A phenylalanine flanked by lysines sits on a helix of the addiction module toxin RelE, from an unclassified member of Candidatus Omnitrophota. This meeting of an aromatic ring and positive charge marks the site addressed by a 70-residue minibinder. Every structure and binding outcome here is a computed prediction, and none comes from an experiment.

Target sequence: MAEYAAYYFQTEGGRAPVEEFINGLDPAAQRKFFFKRSLLEEFGPRLPQPHAKRLEENLYELRFETHAGQIRAFYCFDGKRIILVHAMKKKTQKLPAQEFALAVQRKNTYLAHKG

Starting binder: SEEELLRRKERKLARLLAQARSDGDALASGSIGSEAARERTLLRWELTLAAIVDTLLDMIAIIERIRAAQ

Computed backbone of the complex, before any changes:
């Protein structure tokens, strides 16, 4: 039984950017995402490197490899809820500041409104 | 080649299975002396099982690409 459940962050307009990103991936990459999501749901904060990395207070990065390259998904916790706030394909070795800022912004927006 | 990549994944799978067996045997035998060490071993065993699934998903994707090229 999974202790956590993953949800997609929704913008004010009702779009779910991470869900849209995942839906655009090839089927093999989607299967890897869904497995990694279920792994995250099972372990929650206990999921260690190299699977997950803490970026700042209550913001984490889930990473996985696909044939098309590495995918990075960013999430935060709201109790037993895992909120997927941003996802991207790795283009550089370092996380671009703009992508990090977007993940932080969405986390803060969600937690301020709880939903 | 995709066949070479598949063989590498097969070797990784064999190593992961051996790791899971080793930790599984230790957990089953009761040979681990402390509760903290047992908890660490259990977590490692569970994550090794997860790595096995991840490796199998990679192999499935490789096989699908090989079949698509035929």
């Amino acid at each position: 039984m999974a202790e956590y459940a993953a949800y997609y962050f929704q913008t004010e307009g009702g779009r779910a950017p991470v869900e849209e990103f995942i839906n655009g991936l090839d089927p093999a990459a989607q299967r890897k995402f869904f497995f990694k999501r279920s792994l995250l749901e099972e372990f929650g904060p206990r999921l260690p490197q190299p699977h997950a990395k803490r970026l700042e207070e209550n913001l984490y990065e889930l990473r996985f490899e696909t044939h098309a390259g590495q995918i990075r998904a960013f999430y935060c916790f709201d109790g037993k809820r895992i909120i997927l706030v941003h996802a991207m394909k790795k283009k550089t070795q370092k996380l671009p500041a703009q992508e990090f800022a977007l993940a932080v912004q969405r986390k803060n927006t969600y937690l301020a409104h709880k939903g | 080649s995709e066949e070479e990549l598949l063989r590498r994944k097969e070797r990784k799978l064999a190593r992961l299975l051996a790791q899971a067996r080793s930790d599984g045997d230790a957990l089953a035998s009761g040979s681990i002396g402390s509760e903290a060490a047992r908890e660490r071993t259990l977590l490692r065993w569970e994550l090794t099982l997860a790595a096995i699934v991840d490796t199998l998903l990679d192999m499935i994707a490789i096989i699908e690409r090989i079949r698509a090229a035929q």

That ring is the target's Phe35, and the lysines are Lys32 and Lys36. The target's Arg31 and His67 lie toward one end of the site, with Leu39, Phe43 and Pro48 toward the other. The binder lays its second helix along this surface. Each trial makes substitutions in the template, meaning the best design so far, and is compared with it.

## Trial 1: E2D, A50G, D54T, D58W

The binder's Asp54 forms salt bridges with target Lys32 and Lys36, and its Asp58 with Lys32. Its Ala50 rests on target Leu39, and its Glu2 grazes His67. What happens when all four change?

Predicted binding is far weaker, and the binder has no reliable placement. Losing both acids beside the lysines may contribute, as may a helix-loosening glycine, but the causes cannot be separated.

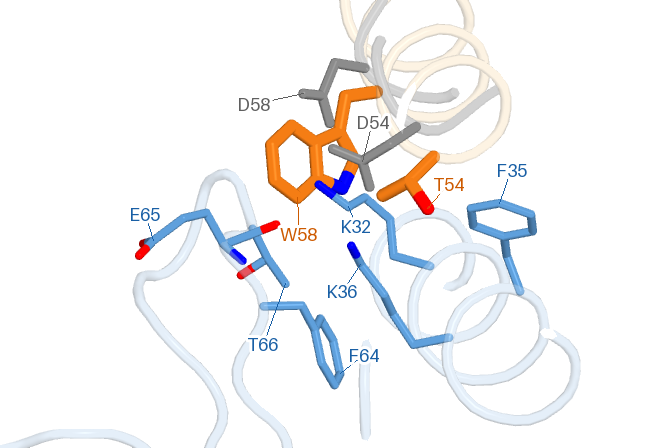
D54T and D58W on the template's pose near target Lys32, Phe35 and Lys36, with old side chains gray, new ones orange and target residues blue. In every panel, a dashed line is a polar contact in that particular model; the discussion ignores those that don't recur across predictions.

## Trial 2: E46R, A61R, E64K, R65K

Binder Glu46 lies against target Phe43, Ala61 brushes target Ala28 and Arg31, Glu64 pairs with that arginine, and Arg65 leans on target His67. How does a more positive helix fare?

It scores far below the template, with no dependable pose. One possible cause is repulsion between target Arg31 and the new charges at binder positions 61 and 64.

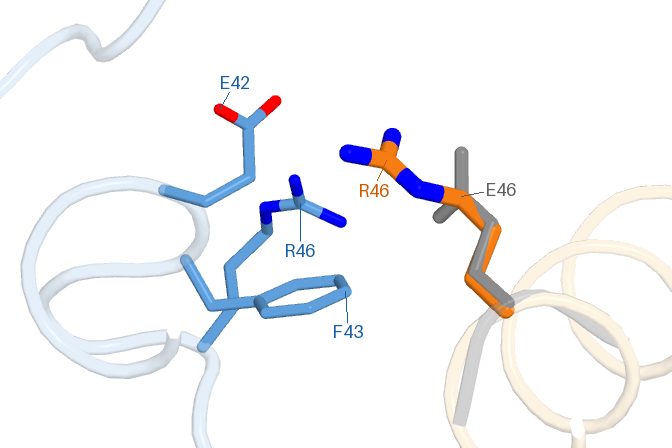
E46R on the template's pose, with target Glu42, Phe43 and Arg46.

## Trial 3: R65S

Binder Arg65 rests against His67 in a target loop. What does shortening it to serine do?

Predicted binding is about the same, and the template is kept. Serine still meets His67, while binder Asp54 gains packing against target Lys32. Neither length nor positive charge seems essential at position 65.

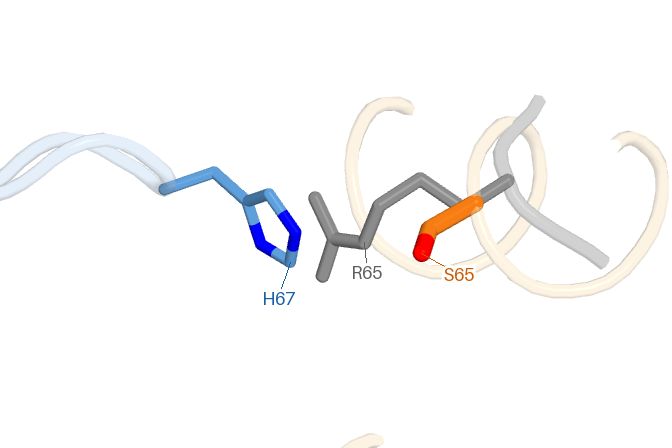
R65S beside target His67.

## Trial 4: E2K, V53L, E64R, R65K

Binder Val53 sits on target Phe35, Glu64 bridges to target Arg31, and Arg65 meets target His67, which Glu2 only skims. What comes of a larger hydrophobic residue, two charge reversals and a swap of bases?

The variant falls far below the template and cannot be placed with confidence. Arginine facing Arg31 could be repelled, and leucine could fit Phe35 less well, though neither is tested alone here.

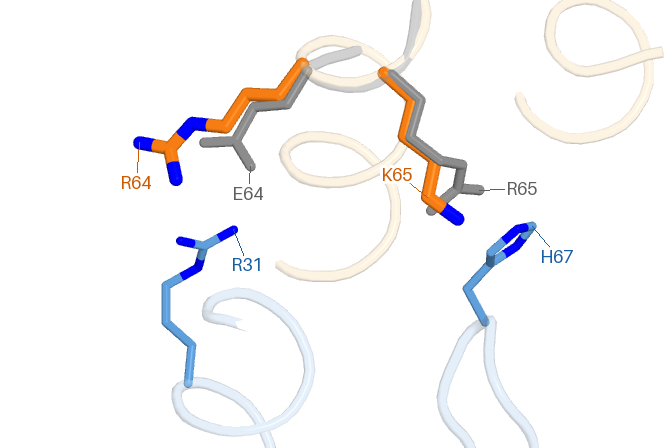
R65K and E64R on the template's pose, with target Arg31 and His67.

## Trial 5: D54E

Binder Asp54 pairs with target Lys32 and Lys36. Does it matter if the same charge sits on a side chain one carbon longer?

Predicted binding is stronger, and D54E enters the template. Glutamate keeps both salt bridges and also packs against target Lys32 and Phe35. The extra methylene probably supplies nonpolar contact while the carboxylate still reaches the lysines.

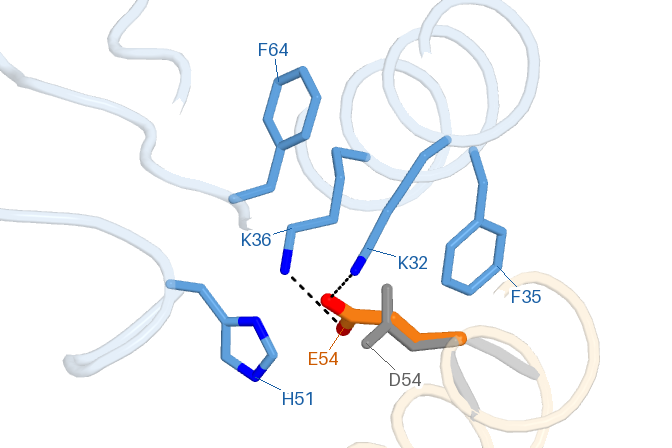
D54E among target Lys32, Phe35 and Lys36.

## Trial 6: E46S, L47K, E54P, D58N

Binder Glu46 and Leu47 both touch target Phe43, with the leucine also on target Pro48, while binder Glu54 and Asp58 engage the lysines. How does the helix respond to three polar replacements and a proline?

It scores far below the template, and no convincing complex emerges. Proline lacks the backbone hydrogen that a helix uses for bonding, making it a suspect alongside the lost acids and a charge placed on a nonpolar patch.

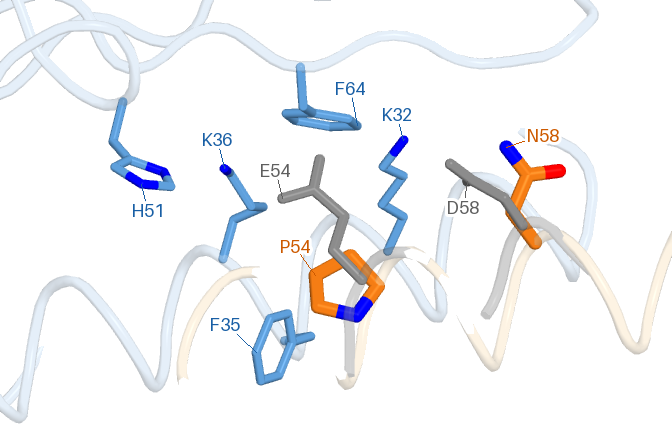
E54P and D58N on the template's pose, near target Lys32, Phe35 and Lys36.

## Trial 7: E46D, E54A, A61M, E64Y

Binder Glu54 and Glu64 form salt bridges with the target's lysines and Arg31, respectively. Its Glu46 touches target Phe43, and Ala61 just reaches target Ala28. What follows from a shorter acid and three more hydrophobic side chains?

Predicted binding is much weaker, with the pose left uncertain. Removing salt bridges at two places along the helix may cost more than the new side chains return.

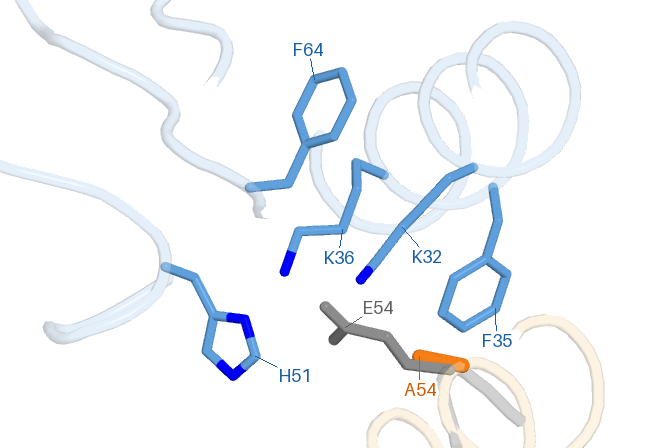
E54A on the template's pose, near target Lys32, Phe35 and Lys36.

## Trial 8: L43F

The binder's Leu43 lies against the target's Phe43. What if a ring takes the leucine's place?

This design scores above the template and replaces it. The new phenylalanine keeps that contact and extends to Arg46 and Pro48 in a target loop, so its broader surface likely covers the patch better. Elsewhere, binder Arg65 gains a hydrogen bond to target His67.

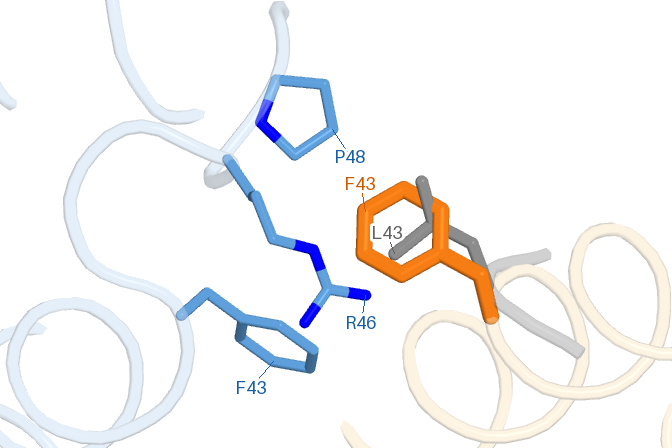
L43F with target Phe43, Arg46 and Pro48.

## Trial 9: E54P, L57F, D58E, E64D

Binder Glu54 and Leu57 both lie on target Phe35, and binder Glu54, Asp58 and Glu64 supply the salt bridges. What do a proline, a ring and two resized acids do together?

They make predicted binding far weaker, leaving no trustworthy pose. Proline in mid-helix is again a plausible cause, although the other substitutions may share the blame.

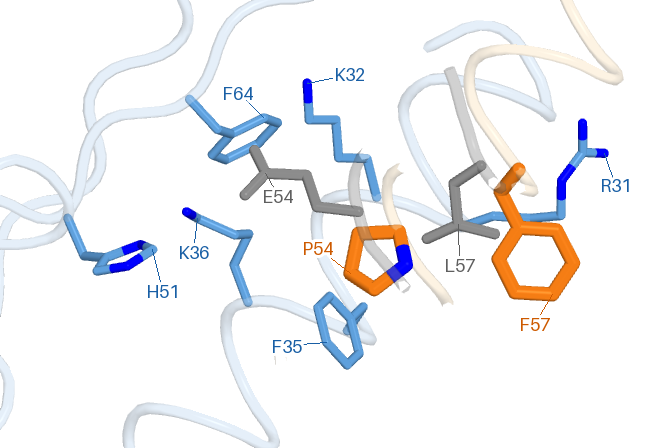
E54P and L57F on the template's pose, near target Arg31, Lys32, Phe35 and Lys36.

## Trial 10: L47F

Binder Leu47, one turn from position 43, contacts target Phe43 and Pro48. How does phenylalanine do here?

It scores below the template, so leucine stays. The ring retains both partners and adds target Leu47 and His51, so the contacts alone do not explain the decline. Perhaps the extra bulk strains the fit.

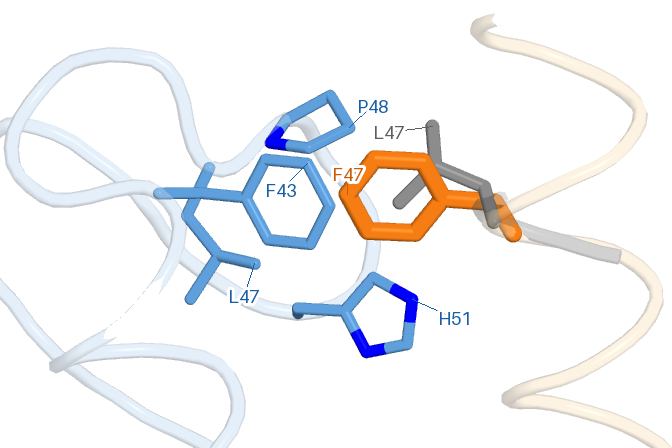
L47F with target Phe43, Leu47, Pro48 and His51.

## Trial 11: E2D

Glu2, on the binder's first helix, makes only glancing contact with target His67. Does a shorter acid change anything?

The variant scores about level with the template and is not adopted. Aspartate has no persistent target contact, suggesting that the original touch contributes little.

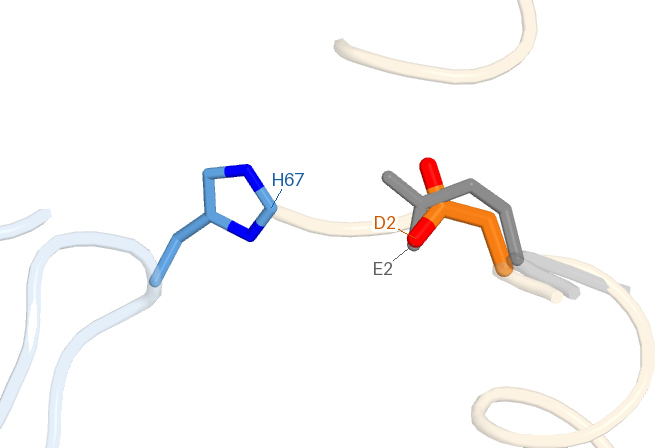
E2D and target His67.

## Trial 12: E46K, V53R, D58E, E64M

Binder Glu46 and Val53 rest on target Phe43 and Phe35, while binder Asp58 and Glu64 pair with target Lys32 and Arg31. Where do two bases, a longer acid and a methionine leave the design?

It lands far below the template, without a credible pose. Arginine at position 53 would bring positive charge to a nonpolar contact near the lysines, and methionine cannot form a salt bridge with Arg31. Either could matter.

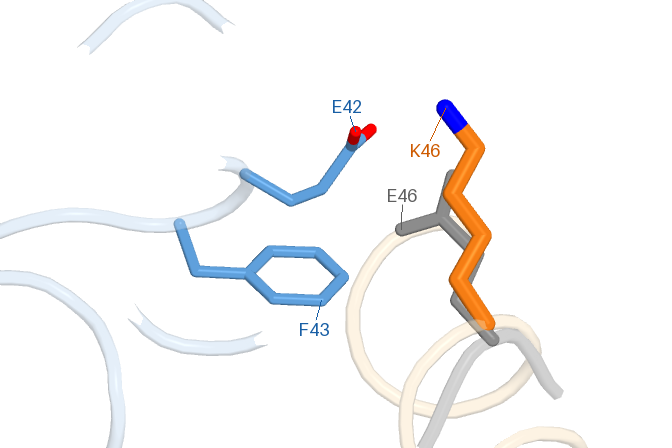
E46K beside target Glu42 and Phe43.

## Trial 13: L57I

Binder Leu57 packs against target Phe35. Can the site tell leucine from its isomer?

Predicted binding is weaker with isoleucine, even though it touches both Phe35 and target Lys32. Branching nearer the backbone may suit the helix less well or alter how the side chain meets the ring.

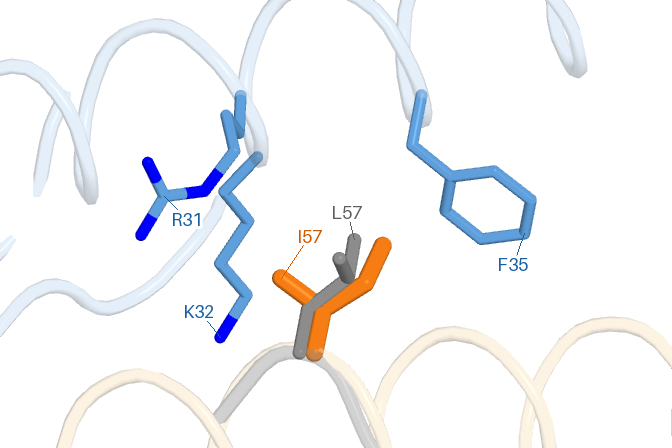
L57I with target Arg31, Lys32 and Phe35.

## Trial 14: V53L

Binder Val53 also contacts target Phe35. What does leucine do here when nothing else changes?

The design scores below the template. Leucine keeps the same partner, so the contacts offer no clear explanation, but the space beside the ring may favor the smaller valine.

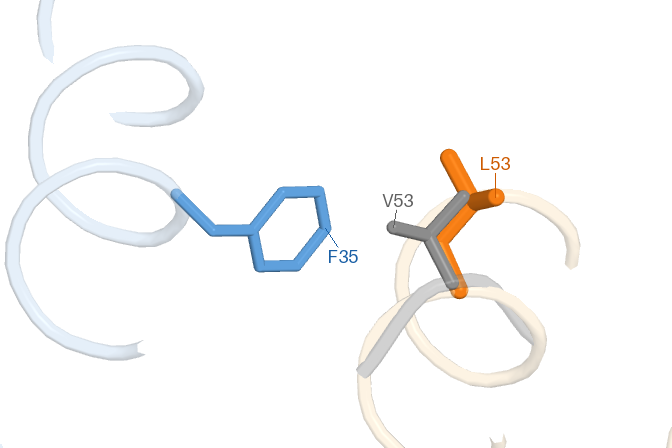
V53L beside target Phe35.

## Trial 15: E10Q, S22K, D25N, E46R

Glu10, Ser22 and Asp25, on the binder's first helix, have no lasting target contact, while its Glu46 lies on target Phe43. What happens when all four substitutions shift the charge in the positive direction?

Predicted binding is stronger, and all four join the template. Binder Arg46 keeps the Phe43 contact, packs against target Glu42 and forms a salt bridge with it. That pairing is a likely contributor, though it is not isolated. E46R also appears in trial 2, so its companions evidently matter.

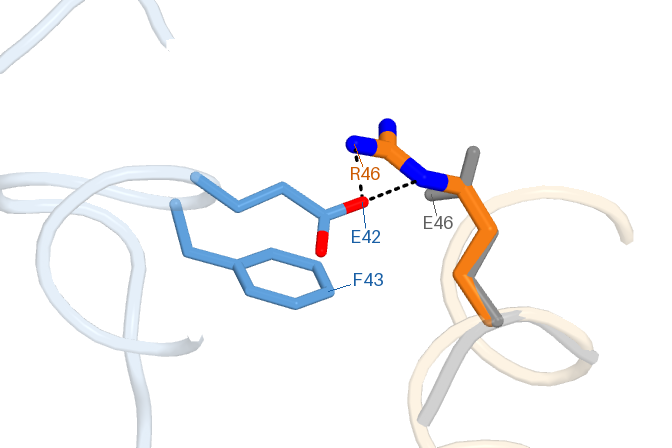
E46R with target Glu42 and Phe43.

## Trial 16: L47M, E54L, I60F, R65D

Binder Leu47 touches target Phe43 and Pro48, and Glu54 spans the target's lysines and Phe35. Binder Ile60 grazes target Arg31, and Arg65 hydrogen-bonds to target His67. What is the net effect of replacing them?

Predicted binding is essentially unchanged, and the template stands. Met47 keeps the same partners, Phe60 makes no steady contact, and Asp65 only brushes His67. Leu54 loses the salt bridges but still packs against Lys32, Phe35 and Lys36, hinting that packing can stand in for charge here. Binder Ala50 also gains contact with Phe35, while binder Arg46 loses its packing on target Glu42.

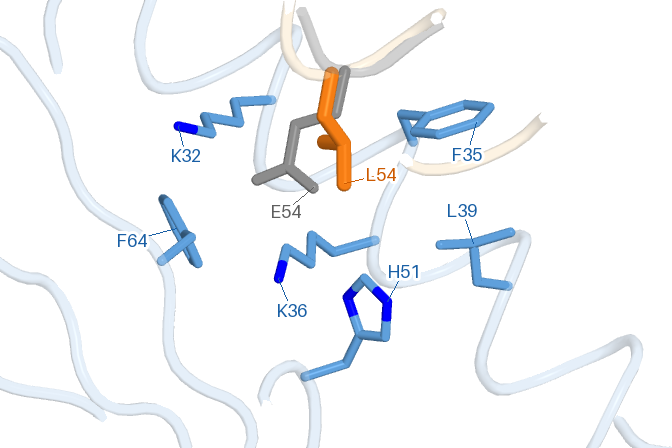
E54L among target Lys32, Phe35, Lys36 and Leu39.

## Trial 17: F43I, R46A, A61P, R65Q

Binder Phe43 covers target Phe43, Arg46 and Pro48, and binder Arg46 meets target Glu42 and Phe43. Farther along, its Ala61 skims target Ala28 and Arg31, and its Arg65 bonds to His67. How do changes at both ends play out?

The variant scores far below the template. Binder Ile43 and Ala46 scarcely reach the target, Gln65 has no stable contact, and Glu64 loses its bridge to Arg31. Pro61 does pack on Ala28 and His67, and binder Ala50 gains target Phe35, but the interface appears loosened at both ends.

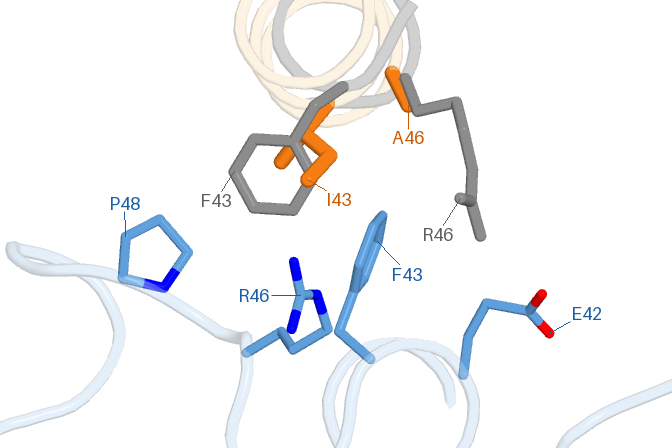
F43I and R46A with target Glu42, Phe43, Arg46 and Pro48.

## Trial 18: F43S, R46E, V53N, L57M

Binder Phe43 and Arg46 cover the patch around target Phe43 and Glu42, while binder Val53 and Leu57 meet target Phe35. What results from two small polar residues, a charge reversal and a methionine?

Predicted binding is far weaker, and the binder finds no assured position. Reduced nonpolar cover on both target rings, plus an acid facing Glu42, could account for it.

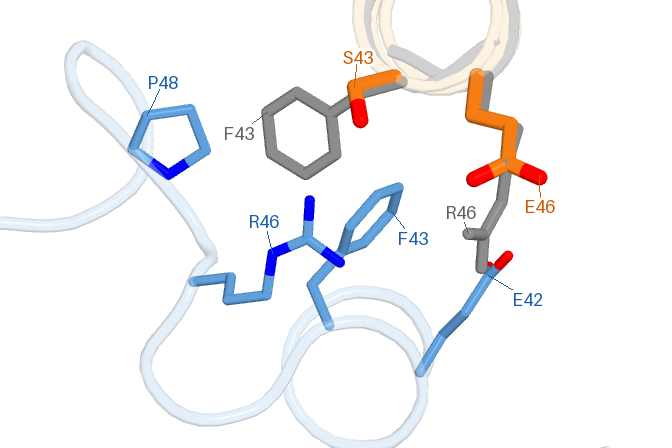
R46E and F43S on the template's pose, with target Glu42, Phe43, Arg46 and Pro48.

## What this target wants

The best design comes from trial 15. It carries E10Q, S22K, D25N, L43F, E46R and D54E, scores far above the start, and has a confidently predicted interface.

Final binder: SEEELLRRKQRKLARLLAQARKDGNALASGSIGSEAARERTLFRWRLTLAAIVETLLDMIAIIERIRAAQ

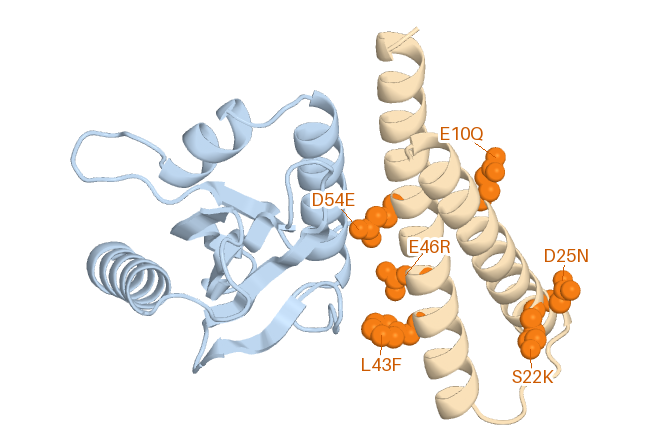
The whole final complex, with the target pale blue, the binder pale orange and side chains that differ from the start as orange spheres.

The predictions favor a helix with a closely fitted nonpolar stripe. Phenylalanine at binder position 43 and leucine at 47 cover target Phe43 and Pro48, alanine at 50 meets target Leu39, and valine at 53 and leucine at 57 rest on target Phe35. Shape matters, since phenylalanine at 47, leucine at 53 and isoleucine at 57 each weaken predicted binding.

Around that stripe, the favored design matches the target's charges: arginine at binder position 46 faces Glu42, glutamate at 54 reaches Lys32 and Lys36, and acids at 58 and 64 pair with Lys32 and Arg31. Glutamate is preferred to aspartate at 54, where leucine is also tolerated in one combination. The evidence for 46, 50, 58 and 64 comes only from grouped substitutions, while positions 2 and 65 appear forgiving.

The predictions argue against combinations that put proline in the binding helix, strip its nonpolar contacts, remove several of its salt-bridging acids or set positive charge opposite target Arg31.